Minibinder variants against a cyclic nucleotide-binding domain-containing protein

The target is a cyclic nucleotide-binding domain-containing protein from Alphaproteobacteria.

Target sequence: MALSRDIETIRRTGLFSGFSVDQLRLIAFTVTRLSCEAGETLFEEDADSLGAYLVESGTLTLEAAGRSAGIAGAGSLLAEAALISPVPHRVAAIAAEPAEILLIRRDQFLRLIEEYPDIATEMDRRLRRNFSEMVSALSAVKTRLSDF

Starting binder: SNVPYMSDEELEDKFVEVLMDNGFEEDDVRGVIESFGDPDELRSFMITVTRDFERFGDWRRNR

Every structure and every effect on binding described here comes from computation, and none has been measured.

1. L19M replaces a leucine in the binder's first helix with methionine. The starting binder cannot be placed reliably on the target, so the contacts of its Leu19 are unknown. The design ranks about the same, and the start remains the working design. The pose is still uncertain, leaving little to infer from this swap of hydrophobic side chains.

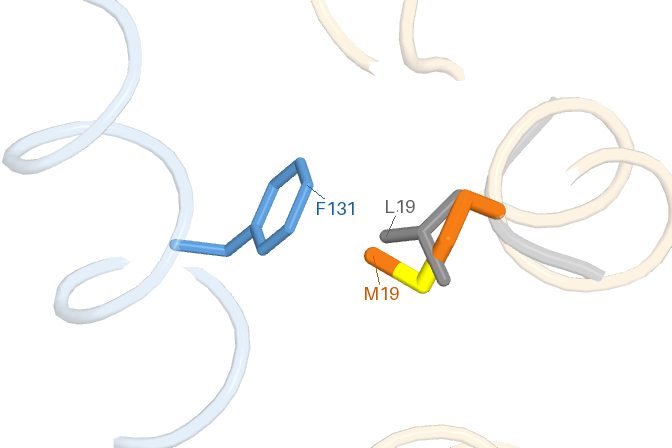
L19M beside target Phe131, with the old binder laid onto the new pose, the old side chain in gray, the new one in orange and the target in blue. Here and below, any dashes link polar atoms that lie close in one sampled model; only those that persist from model to model count as bonds in the text.

2. F24Y adds a hydroxyl to binder Phe24, a loop residue whose contacts are likewise unknown. The result is a predicted loss, and the change is dropped. Neither version has a dependable pose, so contacts cannot explain the difference.

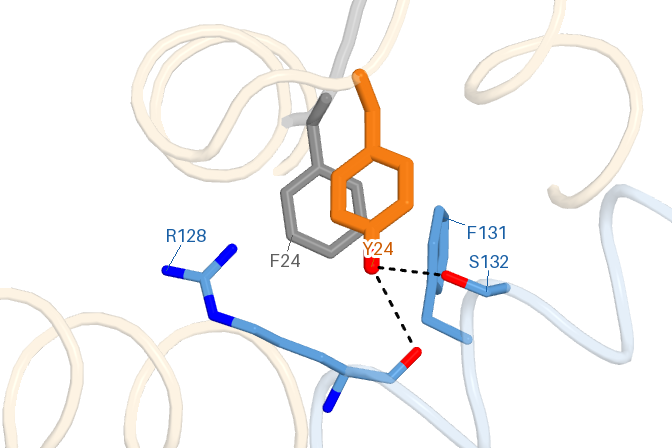
F24Y with target Arg128, Phe131 and Ser132.

3. R51L puts leucine in place of Arg51 in the binder's third helix, again with no known contacts beforehand. This design comes out far ahead in the prediction and becomes the working design. The binder now has a well-defined pose, with its Leu51 against Val87 in a target loop. A compact hydrocarbon side chain probably suits that nonpolar spot better than a long, charged one.

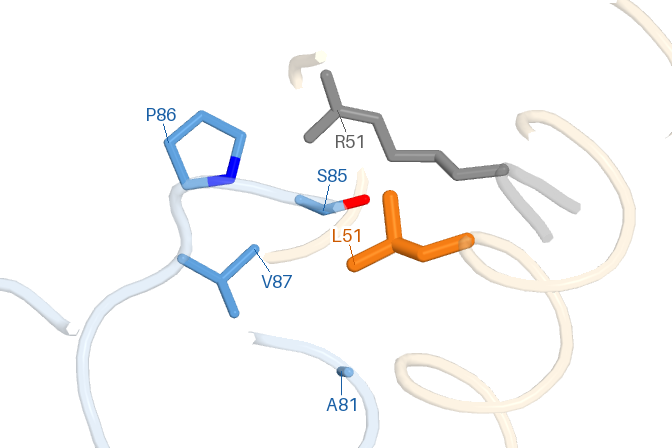
R51L with target Ala81, Ser85, Pro86 and Val87.

4. F45Y alters binder Phe45, which rests on target Phe131 and Met134 from the third helix. The change is predicted to be harmless but is not kept. The tyrosine touches only Met134 of that pair, and binder Trp59 loses contact with target Pro117. Either aromatic ring appears acceptable here.

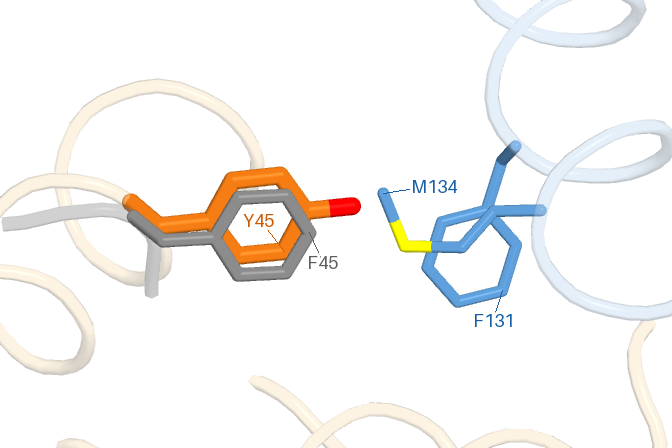
F45Y with target Phe131 and Met134.

5. D52L replaces binder Asp52, a third-helix residue that touches target Ile84 and Leu127 and lies near the negative charge of target Glu80. The predicted gain is large, and the change is carried forward. The leucine sits against target Leu127, and the likely benefit is that it removes the repulsion while giving a hydrophobic surface a matching partner. Elsewhere, binder Arg61 takes the place of Arg60 near target Arg128.

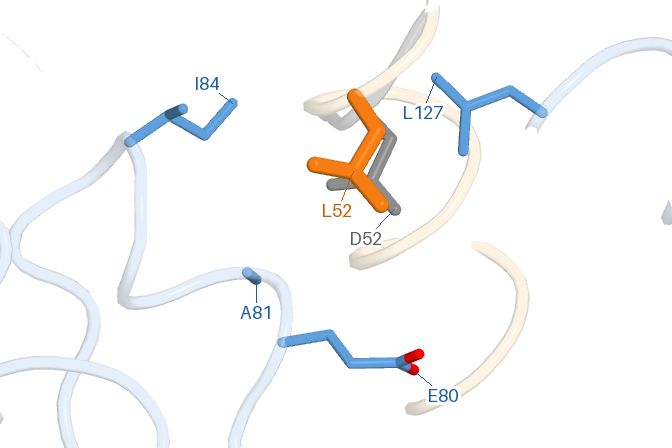
D52L with target Glu80, Ala81, Ile84 and Leu127.

6. V32E introduces glutamate into the binder's second helix, where Val32 nestles among target Phe131, Met134, Val135 and Leu138. The design ranks far worse, so valine stays. The binder can no longer be placed with confidence. Burying a carboxylate among nonpolar side chains would strip it of water without supplying a partner, which probably accounts for the loss.

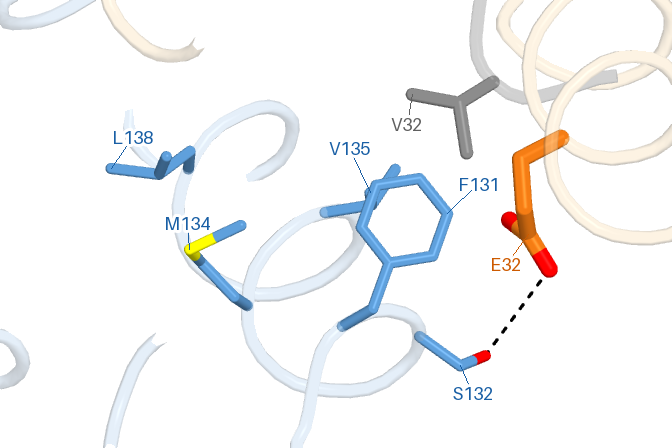
V32E with target Phe131, Met134, Val135 and Leu138.

7. D28E lengthens binder Asp28, which touches target Val135 from the second helix. The prediction is essentially unchanged, and so is the working design. Glutamate keeps both the charge and the contact, which may be why it matters so little. Binder Arg61 also moves away from target Arg128, with no evident benefit.

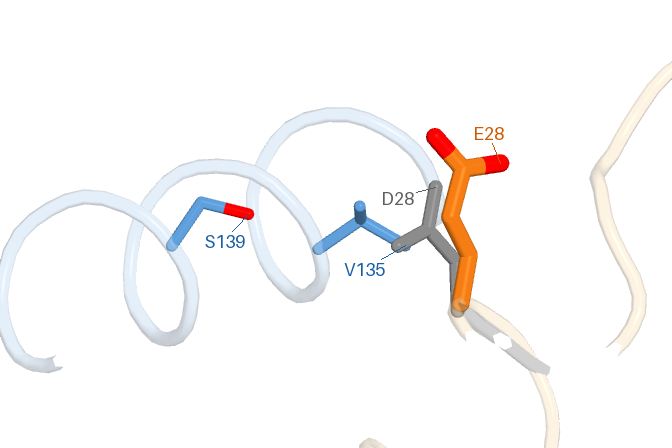
D28E with target Val135 and Ser139.

8. F53V exchanges binder Phe53, which lies against target Leu127 and Arg128 from the third helix, for valine. The change is predicted to weaken binding and is discarded. Valine only grazes target Leu127, and binder Asn22 stops packing against target Arg128, while binder Arg60 replaces Arg61 near that charge. The shorter side chain seems unable to cover the surface that the ring reaches.

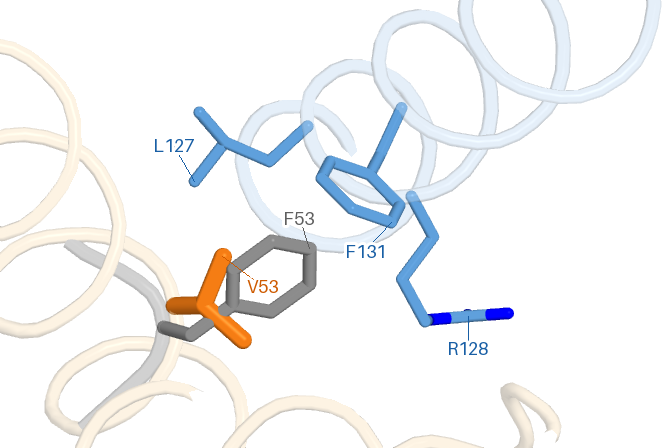
F53V with target Leu127, Arg128 and Phe131.

9. V49Q places glutamine in the binder's third helix, where Val49 has no consistent contact with the target. The design ranks better and becomes the working design. The glutamine just brushes target Phe131, and binder Tyr5 gains contact with target Pro88. At target Arg128, binder Asn22 loses packing and a hydrogen bond, and binder Arg60 comes close in place of Arg61. These mixed shifts do not clearly explain the gain, though glutamine's greater tendency to form a helix may contribute.

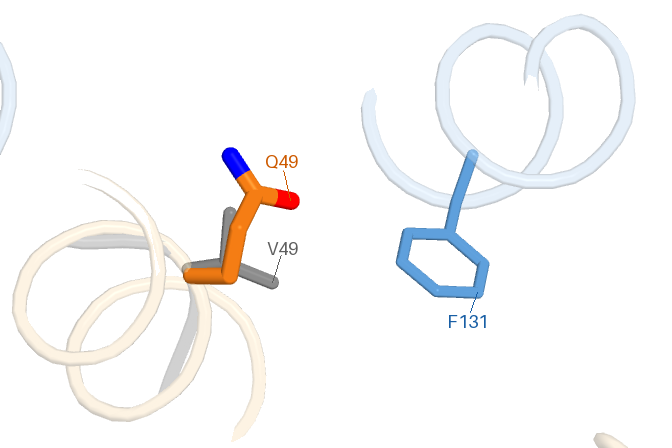
V49Q with target Phe131.

10. S44D changes binder Ser44, a third-helix residue hydrogen-bonded to target Arg90. The design comes out level in the prediction, and serine is retained. Aspartate packs against that arginine and forms a salt bridge with it, but binder Ile47 loses its own contact with the same residue. The two effects may cancel.

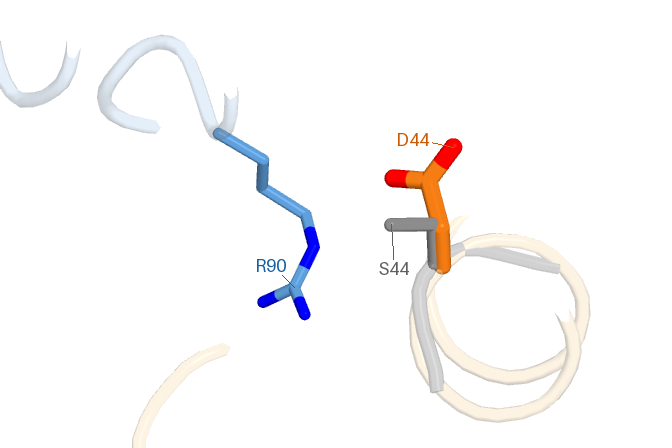
S44D with target Arg90.

11. L19K puts lysine at binder Leu19, which in the working design touches target Phe131. There is no appreciable predicted gain or loss, and the change is not adopted. Lysine keeps the contact, although binder Val32 and Phe36 both part from target Met134. Its flexible hydrocarbon stem may stand in for leucine while the charged tip reaches water.

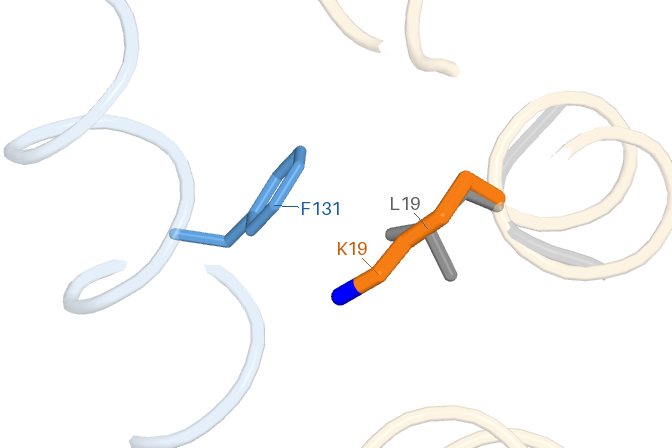
L19K with target Phe131.

12. F53A trims binder Phe53, now in contact with target Leu127, Arg128 and Phe131, to a methyl group. The design falls far behind in the prediction and is set aside. Alanine makes only a glancing contact with target Leu127. Together with the valine result, this suggests that the position needs a large side chain to span these target residues.

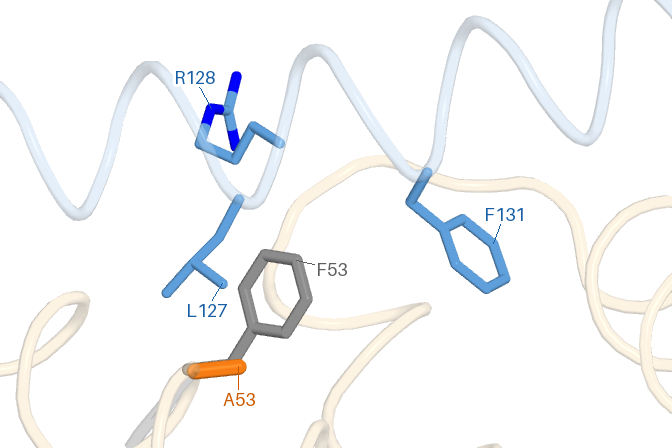
F53A with target Leu127, Arg128 and Phe131.

13. Y5F removes the hydroxyl from binder Tyr5, a loop residue resting on target Pro88. The ranking hardly moves, and tyrosine stays. Phenylalanine meets the same proline, so the ring is probably sufficient. Binder Asn22 regains its packing and hydrogen bond with target Arg128, while binder Arg60 loses contact with target Asp124.

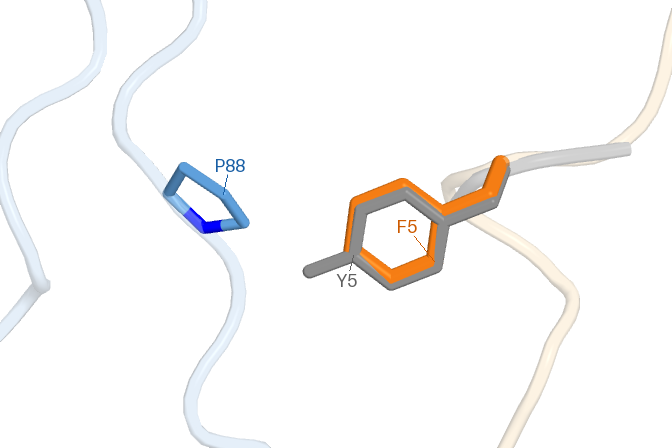
Y5F with target Pro88.

14. F56G removes the side chain of binder Phe56, which reaches from the third helix to target Ile84, Ile113, Ala120, Met123, Asp124 and Leu127. The predicted loss is large, and phenylalanine is kept. Glycine scarcely reaches target Asp124, and binder Phe36 separates from target Met134. New contacts from binder Asn22 to target Arg128 and from binder Leu52 to target Glu80 do not compensate. The likely cause is an emptied, mostly hydrophobic pocket, and glycine may also loosen the helix.

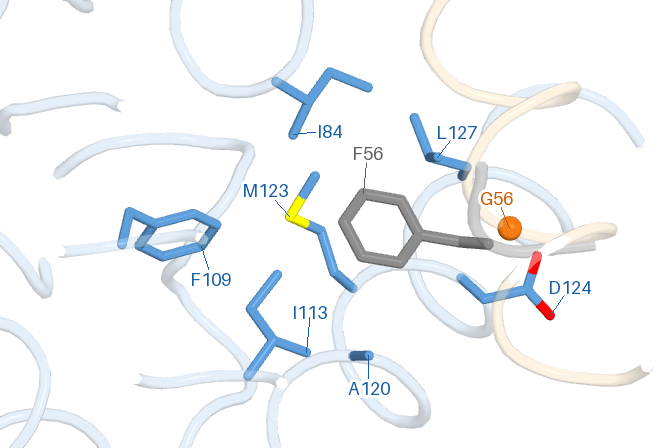
F56G with target Ile84, Phe109, Ile113, Ala120, Met123, Asp124 and Leu127.

15. F36V shrinks binder Phe36, a loop residue that leans on target Met134. The change is predicted to be harmless, but the working design stays as it is. Valine makes no lasting contact with the target, which suggests that the ring contributes little here.

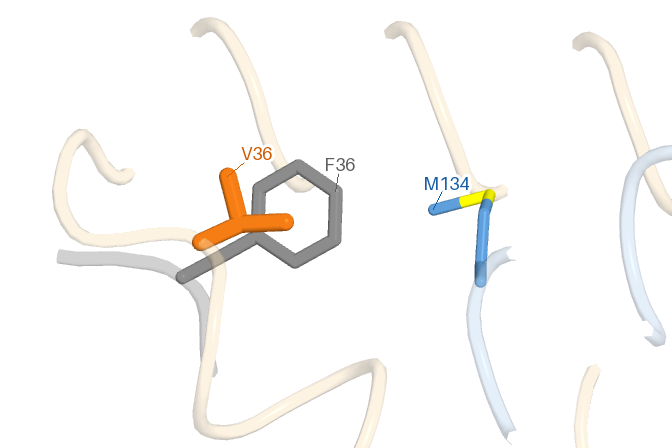
F36V with target Met134.

16. L19F introduces an aromatic ring where binder Leu19 meets target Phe131. This is predicted to weaken binding greatly, and leucine remains. The ring still touches that residue, but binder Ser44 loses its hydrogen bond to target Arg90, while binder Asn22 gains packing and a hydrogen bond at target Arg128. These contacts hardly explain so large a loss. Since flexible methionine and lysine are tolerated, a rigid, bulky ring may crowd its neighbors.

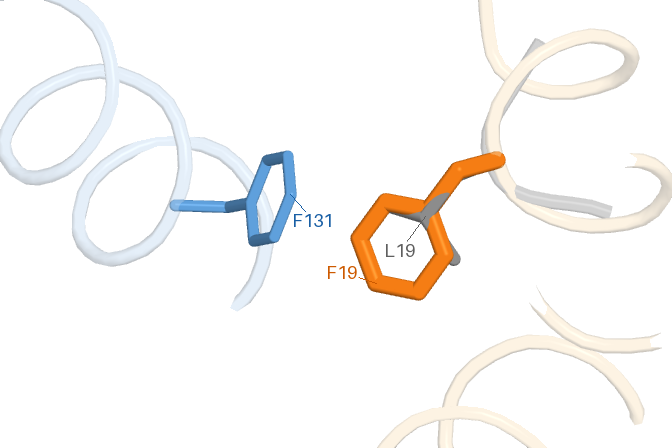
L19F with target Phe131.

17. R60Y replaces Arg60 in the binder's third helix, which touches target Asp124 and sits near the positive charge of target Arg128. The design ranks about level and is not taken forward. Tyrosine has no persistent target contact, and binder Asn22 gains a hydrogen bond to target Arg128. Relief from repulsion may offset the lost contact.

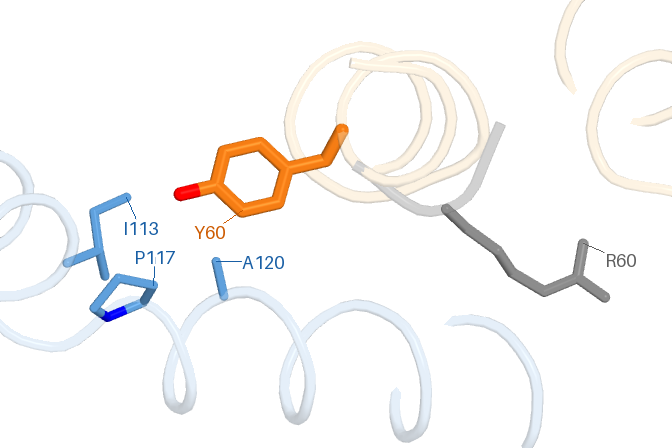
R60Y with target Ile113, Pro117 and Ala120, the old binder laid onto the new pose.

18. R43D reverses the charge of binder Arg43, a third-helix residue lying against the similarly charged target Arg90. The predicted effect is neutral, and arginine is retained. Aspartate only skims the target arginine, so the change seems to give up packing along with the repulsion, without forming a salt bridge.

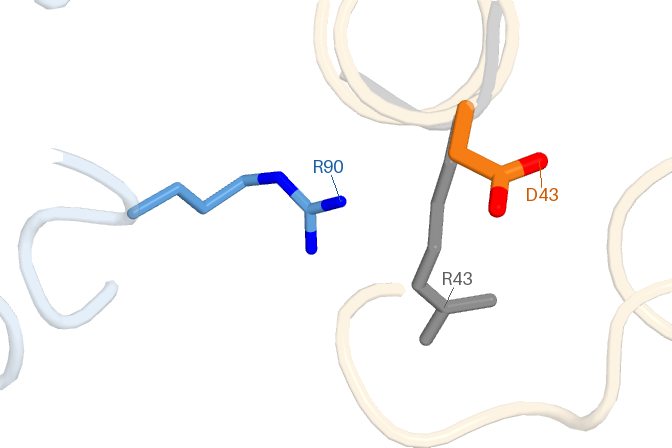
R43D with target Arg90.

The best design overall carries V49Q+R51L+D52L. It ranks far better than the start and has a confidently predicted interface.

Final binder: SNVPYMSDEELEDKFVEVLMDNGFEEDDVRGVIESFGDPDELRSFMITQTLLFERFGDWRRNR

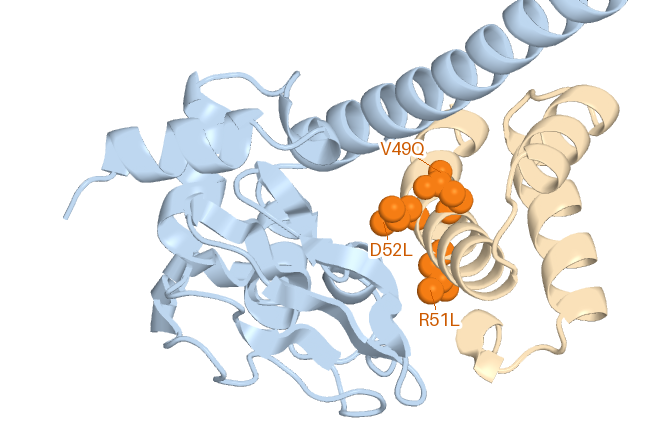
The whole final complex, with the target in pale blue, the binder in pale orange and the side chains of V49Q+R51L+D52L as orange spheres.

The predictions favor a binder that covers the target's hydrophobic surface from Ile84 and Ile113 through Leu127 and Phe131 to Leu138. On the binder, that calls for large aromatic side chains at 53 and 56 and a nonpolar one such as valine at 32. Leucine is strongly preferred to arginine at 51, although its contact with target Val87 does not persist in the final model, and to aspartate at 52, near target Glu80. Glutamine is preferred to valine at binder position 49, for less certain reasons.

The binder changes to avoid are small residues at 53 or 56, a negative charge at 32 or 52, and phenylalanine at 19. Tyrosine at 24 is also disfavored, though only on evidence from designs without a reliable pose. Binder positions 5, 28, 36, 45 and 60 tolerate the alternatives tried, and offering target Arg90 an opposite charge from binder position 43 or 44 brings no predicted gain.